Researcher: The binder covers a surface of strands, loops and flanking helices on a DUF4406 domain-containing protein from Veillonella.

The target sequence: MKEQKPWKPLVYVAHPFGGLIKNQKKIDRIMEKLVFNDDKHVYVSPIHNFGFAYLDGDEYQRGLDVCLELLKKCDILVICPGWENSKGCKQEVKLAIDNNIPVFLLGNWKQEVLMDNELEPYYDFMERRKIEEMECYSE

The starting 72-residue minibinder: SESSEEAKALLKILMEKASSGENAYSLVLQIFMVAGKPKEAVEFFEELIKKGIDSKAIRLTGIYAKIRLKNQ

Backbone model:
């Protein structure tokens, strides 16, 4: 029996930043809504973890590289509005695709995880299929 | 609209990467999802599972495709 789902997915939430207070406030609200309304995922935000390290300037890429290392450890990339015009978000999207990390637009993601509907635990679904296959073989 | 531009930009990158052949199954699933075609994503996901093609990216994308299809 699994005591803990070891892959309760770790979701990296990428948002434009540039050190701007308006961007900080937007990602604050997004993370608050996700964390307080969805217990099926673990959320991380590079802005909240490392925003002080990849502000604009000479050290921007060094700080962003730390965020990219975090992304490599994540299971899912969620990208927020404006990503297509953000230097940092574009790098995060390319890294996720290159590393086979599925990418979701925030709007679609919210519809999938924050709607009041029964999310069958996808873990239970995958476990049932594996068990059924094993039982067929052992018989 | 602005969400349409977000989707177009992501589709362009996904399609370019999928044509290279690496990780193509997971990328095709993601293309269907971004294009608003969850029925096609679910159908392809089920085919992959029947063939024993099963990665974390495929599982995650397929499950969320099923959820999105239900919400239509």
């Amino acid at each position: 029996m699994k005591e803990q789902k070891p892959w309760k997915p770790l979701v990296y939430v990428a948002h434009p930043f540039g050190g701007l207070i308006k961007n900080q406030k937007k990602i604050d609200r997004i993370m608050e809504k996700l964390v307080f309304n969805d217990d099926k995922h673990v959320y991380v935000s590079p802005i909240h973890n490392f925003g002080f390290a990849y502000l604009d300037g000479d050290e921007y890429q060094r700080g962003l590289d730390v965020c990219l290392e975090l992304l490599k450890k994540c299971d899912i990339l969620v990208i927020c509005p404006g990503w297509e015009n953000s230097k940092g978000c574009k790098q995060e999207v390319k890294l996720a695709i290159d590393n086979n990390i599925p990418v979701f637009l925030l709007g679609n993601w919210k519809q999938e995880v924050l709607m009041d509907n029964e999310l069958e635990p996808y873990y239970d679904f995958m476990e049932r299929r594996k068990i059924e296959e094993m039982e067929c073989y052992s018989e | 609209s602005e969400s349409s531009e977000e989707a177009k930009a992501l589709l362009k990158i996904l399609m370019e990467k999928a044509s290279s052949g690496e990780n193509a199954y997971s990328l095709v699933l993601q293309i269907f999802m971004v294009a608003g075609k969850p029925k096609e994503a679910v159908e392809f996901f089920e085919e992959l599972i029947k063939k024993g093609i099963d990665s974390k990216a495929i599982r995650l994308t397929g499950i969320y495709a099923k959820i999105r299809l239900k919400n239509q």

How do they fit together?

Modeller: Binder helix 1 lies against target Trp83 and Ile97, helix 2 meets Asn100 through Val103, and helix 4 runs from Asp75 toward Tyr122. All structures and outcomes here are computed, with none measured by experiment.

Researcher: Each trial mutates the binder and is compared with the running best. What does I67P in helix 4 do?

Modeller: Predicted affinity decreases. Binder Ile67 rests against target Glu112 and Leu119, whereas proline touches only Asp116, and binder Asn71 loses its hydrogen bond to target Asn117. Proline probably distorts the helix as well.

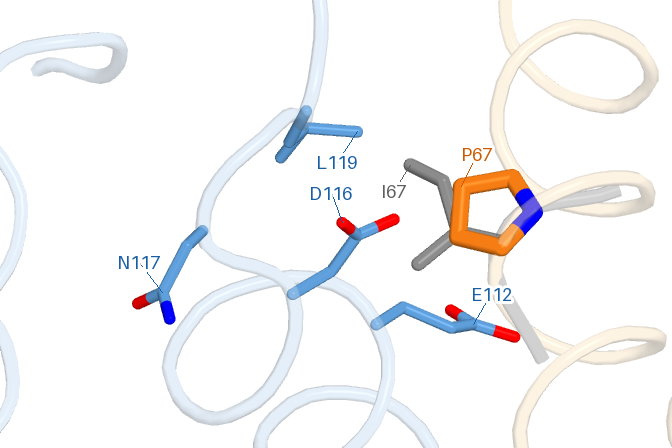
I67P, with the old side chain gray, the new one orange, and target Glu112, Asp116, Asn117 and Leu119 blue. Dashes in these pictures mark polar contacts in a single prediction; the text goes by what most predictions agree on, which may be fewer bonds.

Researcher: And Q30V+I67R, in helices 2 and 4?

Modeller: Computed binding goes down sharply, and the binder has no reliable placement. Valine cannot reproduce binder Gln30's hydrogen bond to the target Val103 backbone, and arginine brings charge to a position that met target Leu119. Either could be responsible.

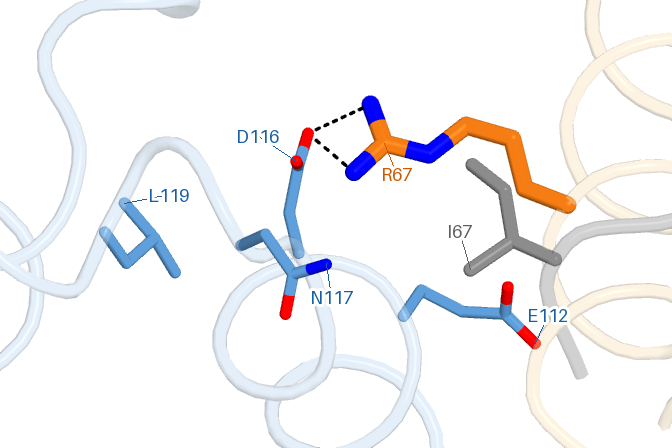
I67R with target Glu112, Asp116, Asn117 and Leu119.

Researcher: What about E6R+I49Y, in helices 1 and 3?

Modeller: It is a poorer predicted binder. Binder Arg6 removes a like-charge pairing with target Glu84 and keeps contact with Pro81, but loses Trp83. Binder Tyr49 adds hydrogen bonds to target Arg129 and Glu133, so new bonds alone do not ensure a gain.

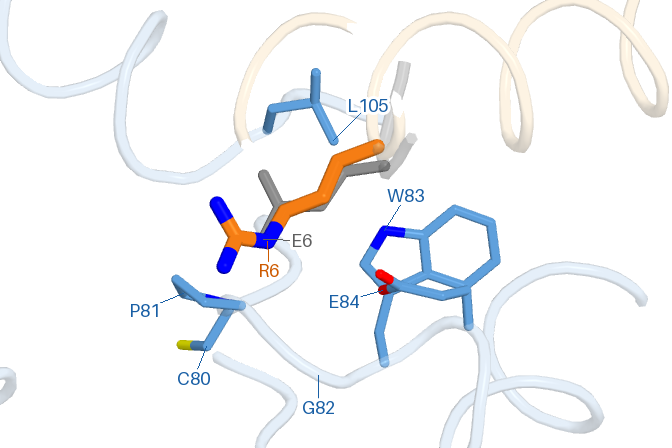
E6R with target Pro81, Trp83 and Glu84.

Researcher: How does E6S+I63Y, in helices 1 and 4, fare?

Modeller: Predicted affinity increases, making this the running best. Binder Ser6 only grazes the target but takes a negative charge away from its Glu84. Binder Ile63 touched just target Tyr122; tyrosine also reaches Pro121 and Phe125 and hydrogen-bonds to the Glu120 and Tyr122 backbone. Both mutations plausibly help, though neither is isolated.

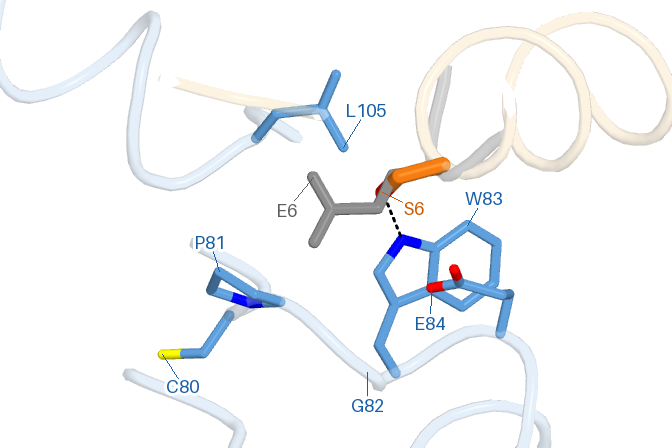
E6S with target Pro81, Trp83, Glu84 and Leu105.

Researcher: What happens with Y64F in helix 4?

Modeller: Computed binding goes up, so it joins E6S+I63Y in the running best. Binder Tyr64 hydrogen-bonded to target His41. Phenylalanine gives up His41 and Ile76, keeps Phe104 and Trp109, and gains Glu112, Val113 and Tyr122. Without the hydroxyl, the ring seems to settle better into this largely hydrophobic pocket.

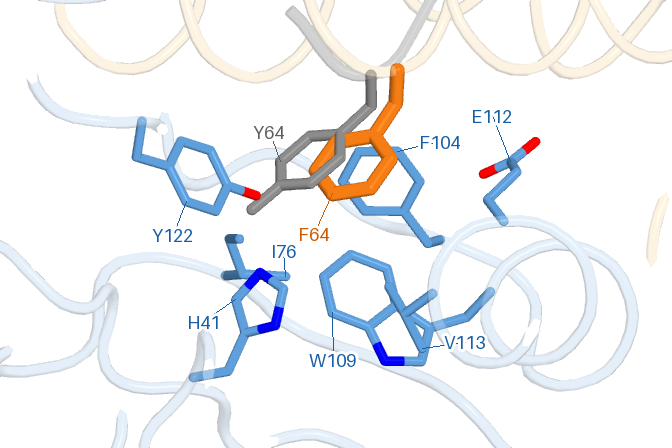
Y64F with target His41, Phe104, Trp109, Val113 and Tyr122.

Researcher: Take E2D+Y63I, in helices 1 and 4.

Modeller: That is predicted to be highly damaging. Binder Ile63 keeps target Tyr122 but loses Leu119, Phe125 and the backbone hydrogen bond to Glu120. This suggests the tyrosine matters, although binder Asp2 also loses the contact that glutamate made with target Pro81.

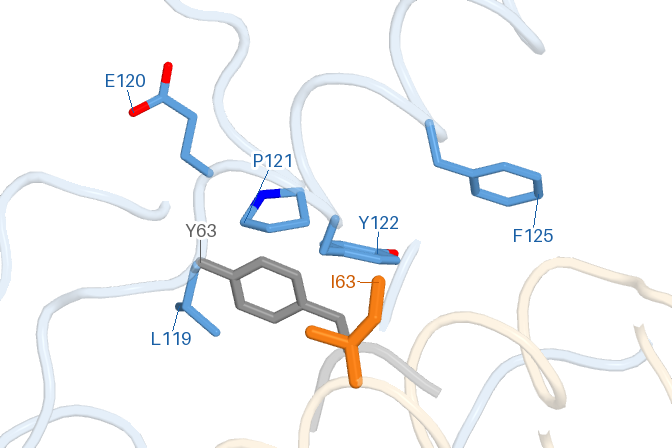
Y63I with target Leu119, Glu120, Tyr122 and Phe125.

Researcher: And E5K+E47K, in helices 1 and 3?

Modeller: The variant is less likely to bind, by the model. Binder Lys5 only brushes target Glu84 and Asn85, forming no salt bridge, and binder position 47 has no lasting contact either way. These contacts do not explain the decline.

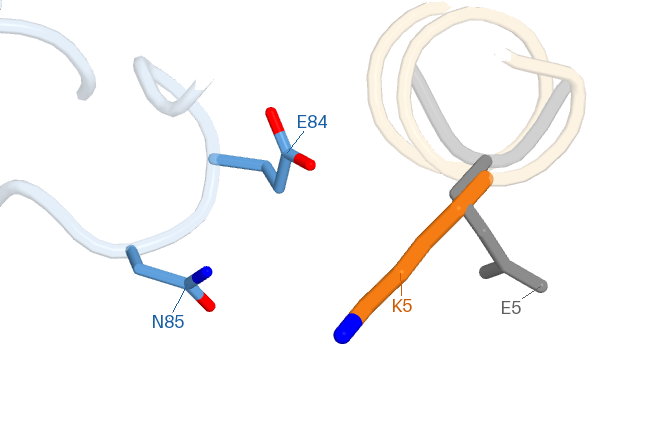
E5K with target Glu84 and Asn85.

Researcher: What does N23Q do, in the loop before helix 2?

Modeller: Predicted affinity decreases steeply. Binder Asn23 sits against target Asn100, while glutamine finds no stable partner. Farther off, binder Leu60 loses target Asp75 and binder Tyr63 loses target Leu119. The amide chemistry is unchanged, so length or loop shape may be what matters.

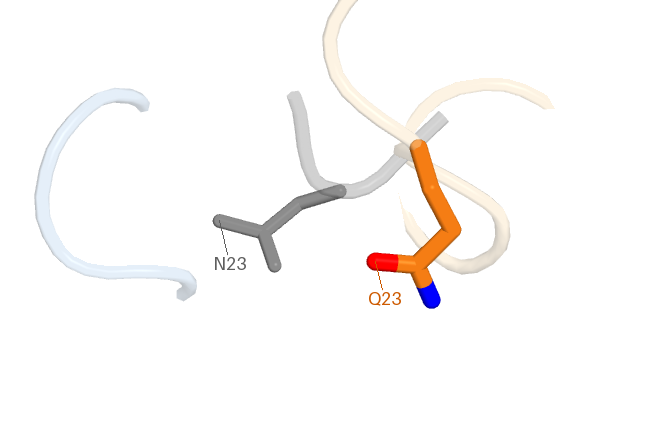
N23Q, with the old binder laid onto the new pose and no target residue close enough to draw.

Researcher: How about L60I in helix 4?

Modeller: It is predicted to be tolerated, with no real change, so leucine stays. Binder Ile60 keeps target Ile76, Pro102 and Tyr122, trading Trp7 and Asp75 for Phe104 and Met126. This greasy patch apparently accepts either shape.

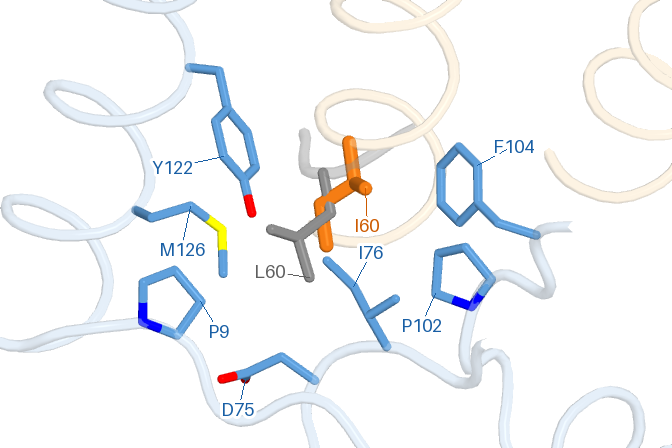
L60I with target Ile76, Pro102, Phe104, Tyr122 and Met126.

Researcher: And K17M+K70F, in helices 1 and 4?

Modeller: Computed binding goes down. Binder Lys17 and Lys70 formed salt bridges with target Asp98 and Glu118, respectively. Met17 still touches target Ile97 and adds Lys94, while Phe70 has no consistent contact. Losing the charge pairs is the likely cost, though their shares are unknown.

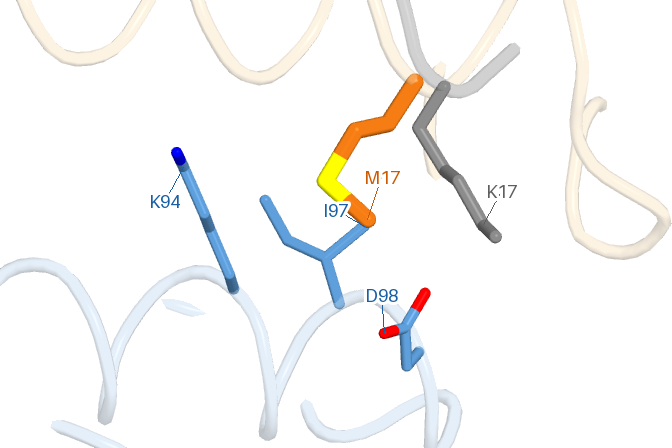
K17M with target Lys94, Ile97 and Asp98.

Researcher: What comes of Q30R+T61N, in helices 2 and 4?

Modeller: This is a far poorer predicted binder, with no dependable docking position. Binder Gln30 lay against target Pro102 and bonded to the Val103 backbone, while binder Thr61 only skimmed Pro102. Both replacements of Gln30 accompany a lost pose, which points to that glutamine, but each came with another mutation.

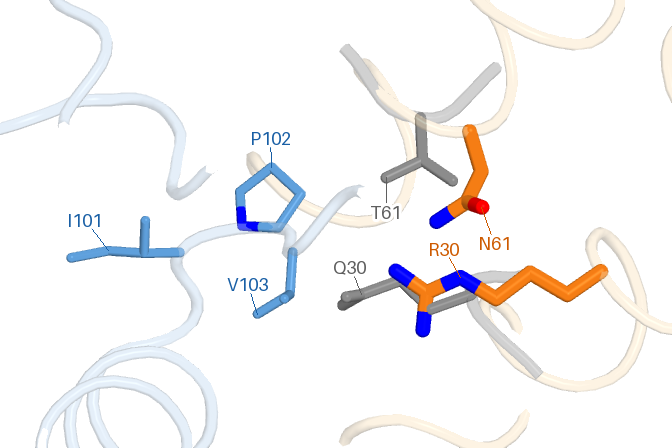
Q30R+T61N laid onto the earlier design's pose, with target Ile101, Pro102 and Val103.

Researcher: What about K66R in helix 4?

Modeller: Predicted affinity decreases. Binder Lys66 leans on target Phe125, and arginine does not hold that contact. Nearby, binder Tyr63 loses target Leu119 and binder Phe64 loses target Tyr122. The charge is the same, so the broader tip may fit less well.

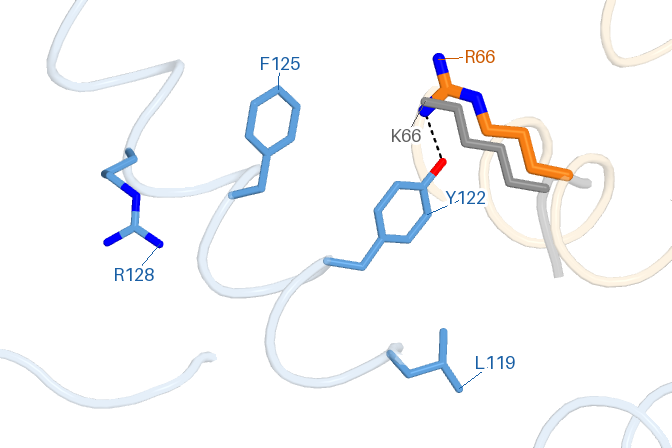
K66R with target Leu119, Tyr122, Phe125 and Arg128.

Researcher: And E2R+L27V, in helices 1 and 2?

Modeller: Computed binding stays about level, and neither mutation is kept. Binder Arg2 touches target Pro81 as glutamate did, and binder Val27, like leucine, hardly reaches target Ile97. These peripheral positions seem to allow some latitude.

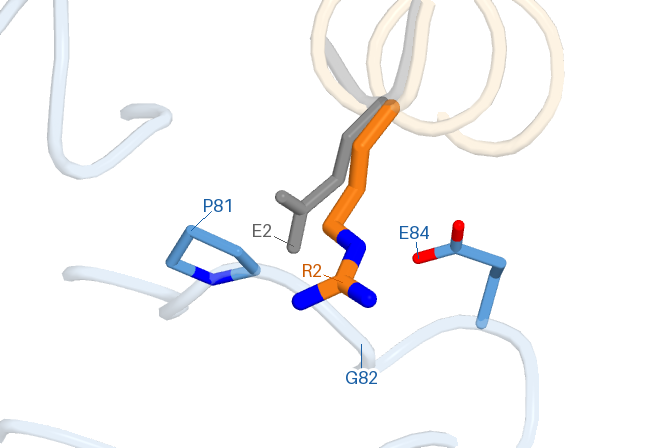
E2R with target Pro81, Gly82 and Glu84.

Researcher: How does A57V+R59Q in helix 4 do?

Modeller: The pair is predicted to be damaging. Binder Val57 keeps alanine's partners, target Asn100 and Pro102, though binder Ser26 loses its hydrogen bond to Asn100 and binder Asn23 gains one. Binder Gln59 touches target Met126 and Arg129 but lacks arginine's hydrogen bonds to the Phe125 and Met126 backbone. Either mutation could contribute.

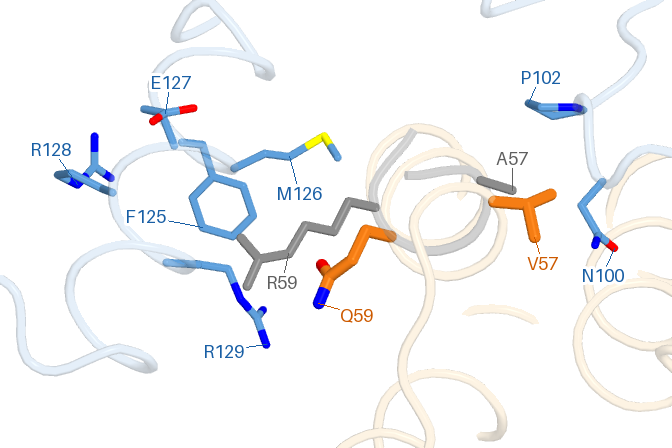
A57V+R59Q with target Asn100, Pro102, Phe125, Met126 and Arg129.

Researcher: And R59H alone?

Modeller: It is less likely to bind, by the model. Binder His59 contacts target Phe125 and Met126 but, like glutamine, misses their backbone. Arginine's reach and hydrogen-bond donors probably suit the carbonyls there.

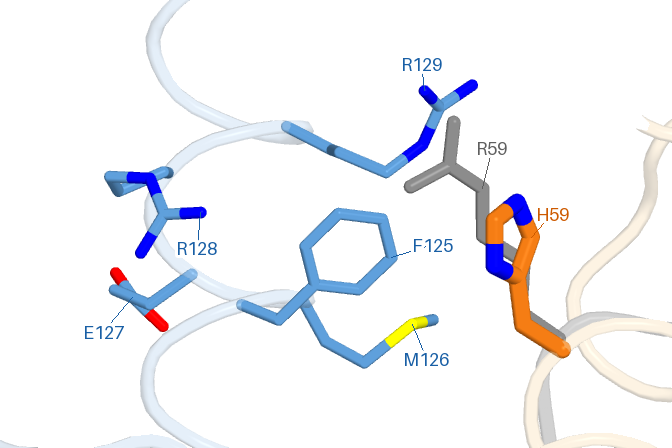
R59H with target Phe125, Met126 and Arg129.

Researcher: What about K50Q+S55V, in helix 3 and the following loop?

Modeller: Predicted affinity decreases greatly, and the binding arrangement becomes uncertain. Binder Lys50 had no persistent contact, and binder Ser55 only grazed target Asn100, so contacts explain little. Valine might disturb the turn into helix 4, but that is conjecture.

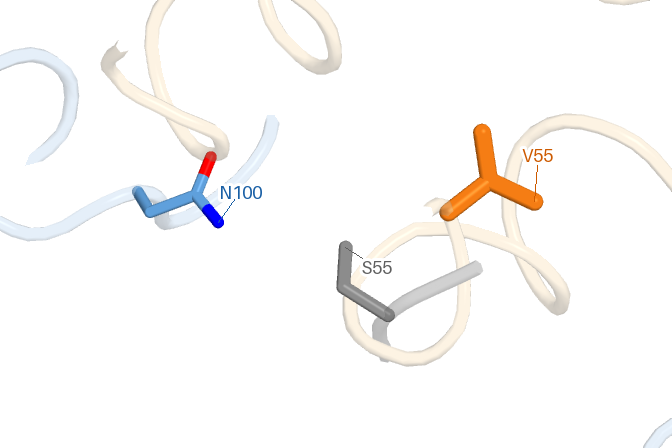
S55V laid onto the earlier design's pose, with target Asn100.

Researcher: Which design is best overall?

Modeller: The one carrying E6S+I63Y+Y64F. It is a better predicted binder than the start, with a confidently modelled interface in which binder Ser6 hydrogen-bonds to target Glu84.

Its sequence: SESSESAKALLKILMEKASSGENAYSLVLQIFMVAGKPKEAVEFFEELIKKGIDSKAIRLTGYFAKIRLKNQ

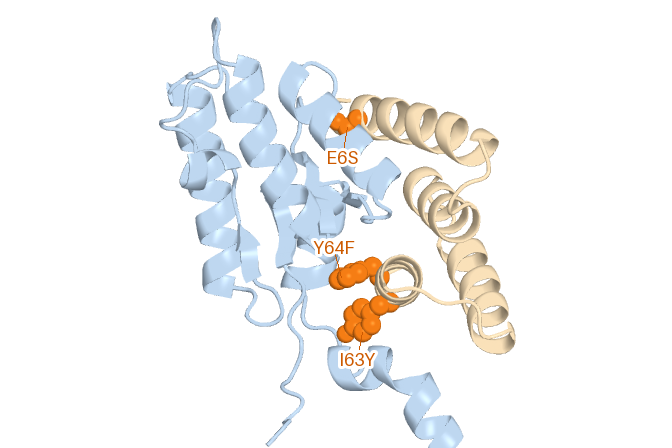
The whole final complex, with the target pale blue, the binder pale orange, and side chains that differ from the start as orange spheres.

Researcher: So what does this target want from a binder?

Modeller: The predictions favor a hydrophobic face on helix 4: leucine or isoleucine at binder position 60, tyrosine at 63 against target Tyr122 and Phe125, phenylalanine at 64 against target Phe104 and Trp109, and isoleucine at 67. Binder Leu10, Ile13 and Leu14, never varied, cover the target's Trp83 and Ile97 patch.

Around that core, they favor binder Gln30 and Arg59 for bonding to the target backbone, Lys17 and Lys70 for salt bridges, Asn23 beside target Asn100, Lys66 beside target Phe125, and serine at position 6. The evidence for positions 6, 17, 30, 63 and 70 comes only from paired mutations. They disfavor proline in helix 4, hydrophobic replacements for the salt-bridging lysines, and even the conservative swaps N23Q and K66R.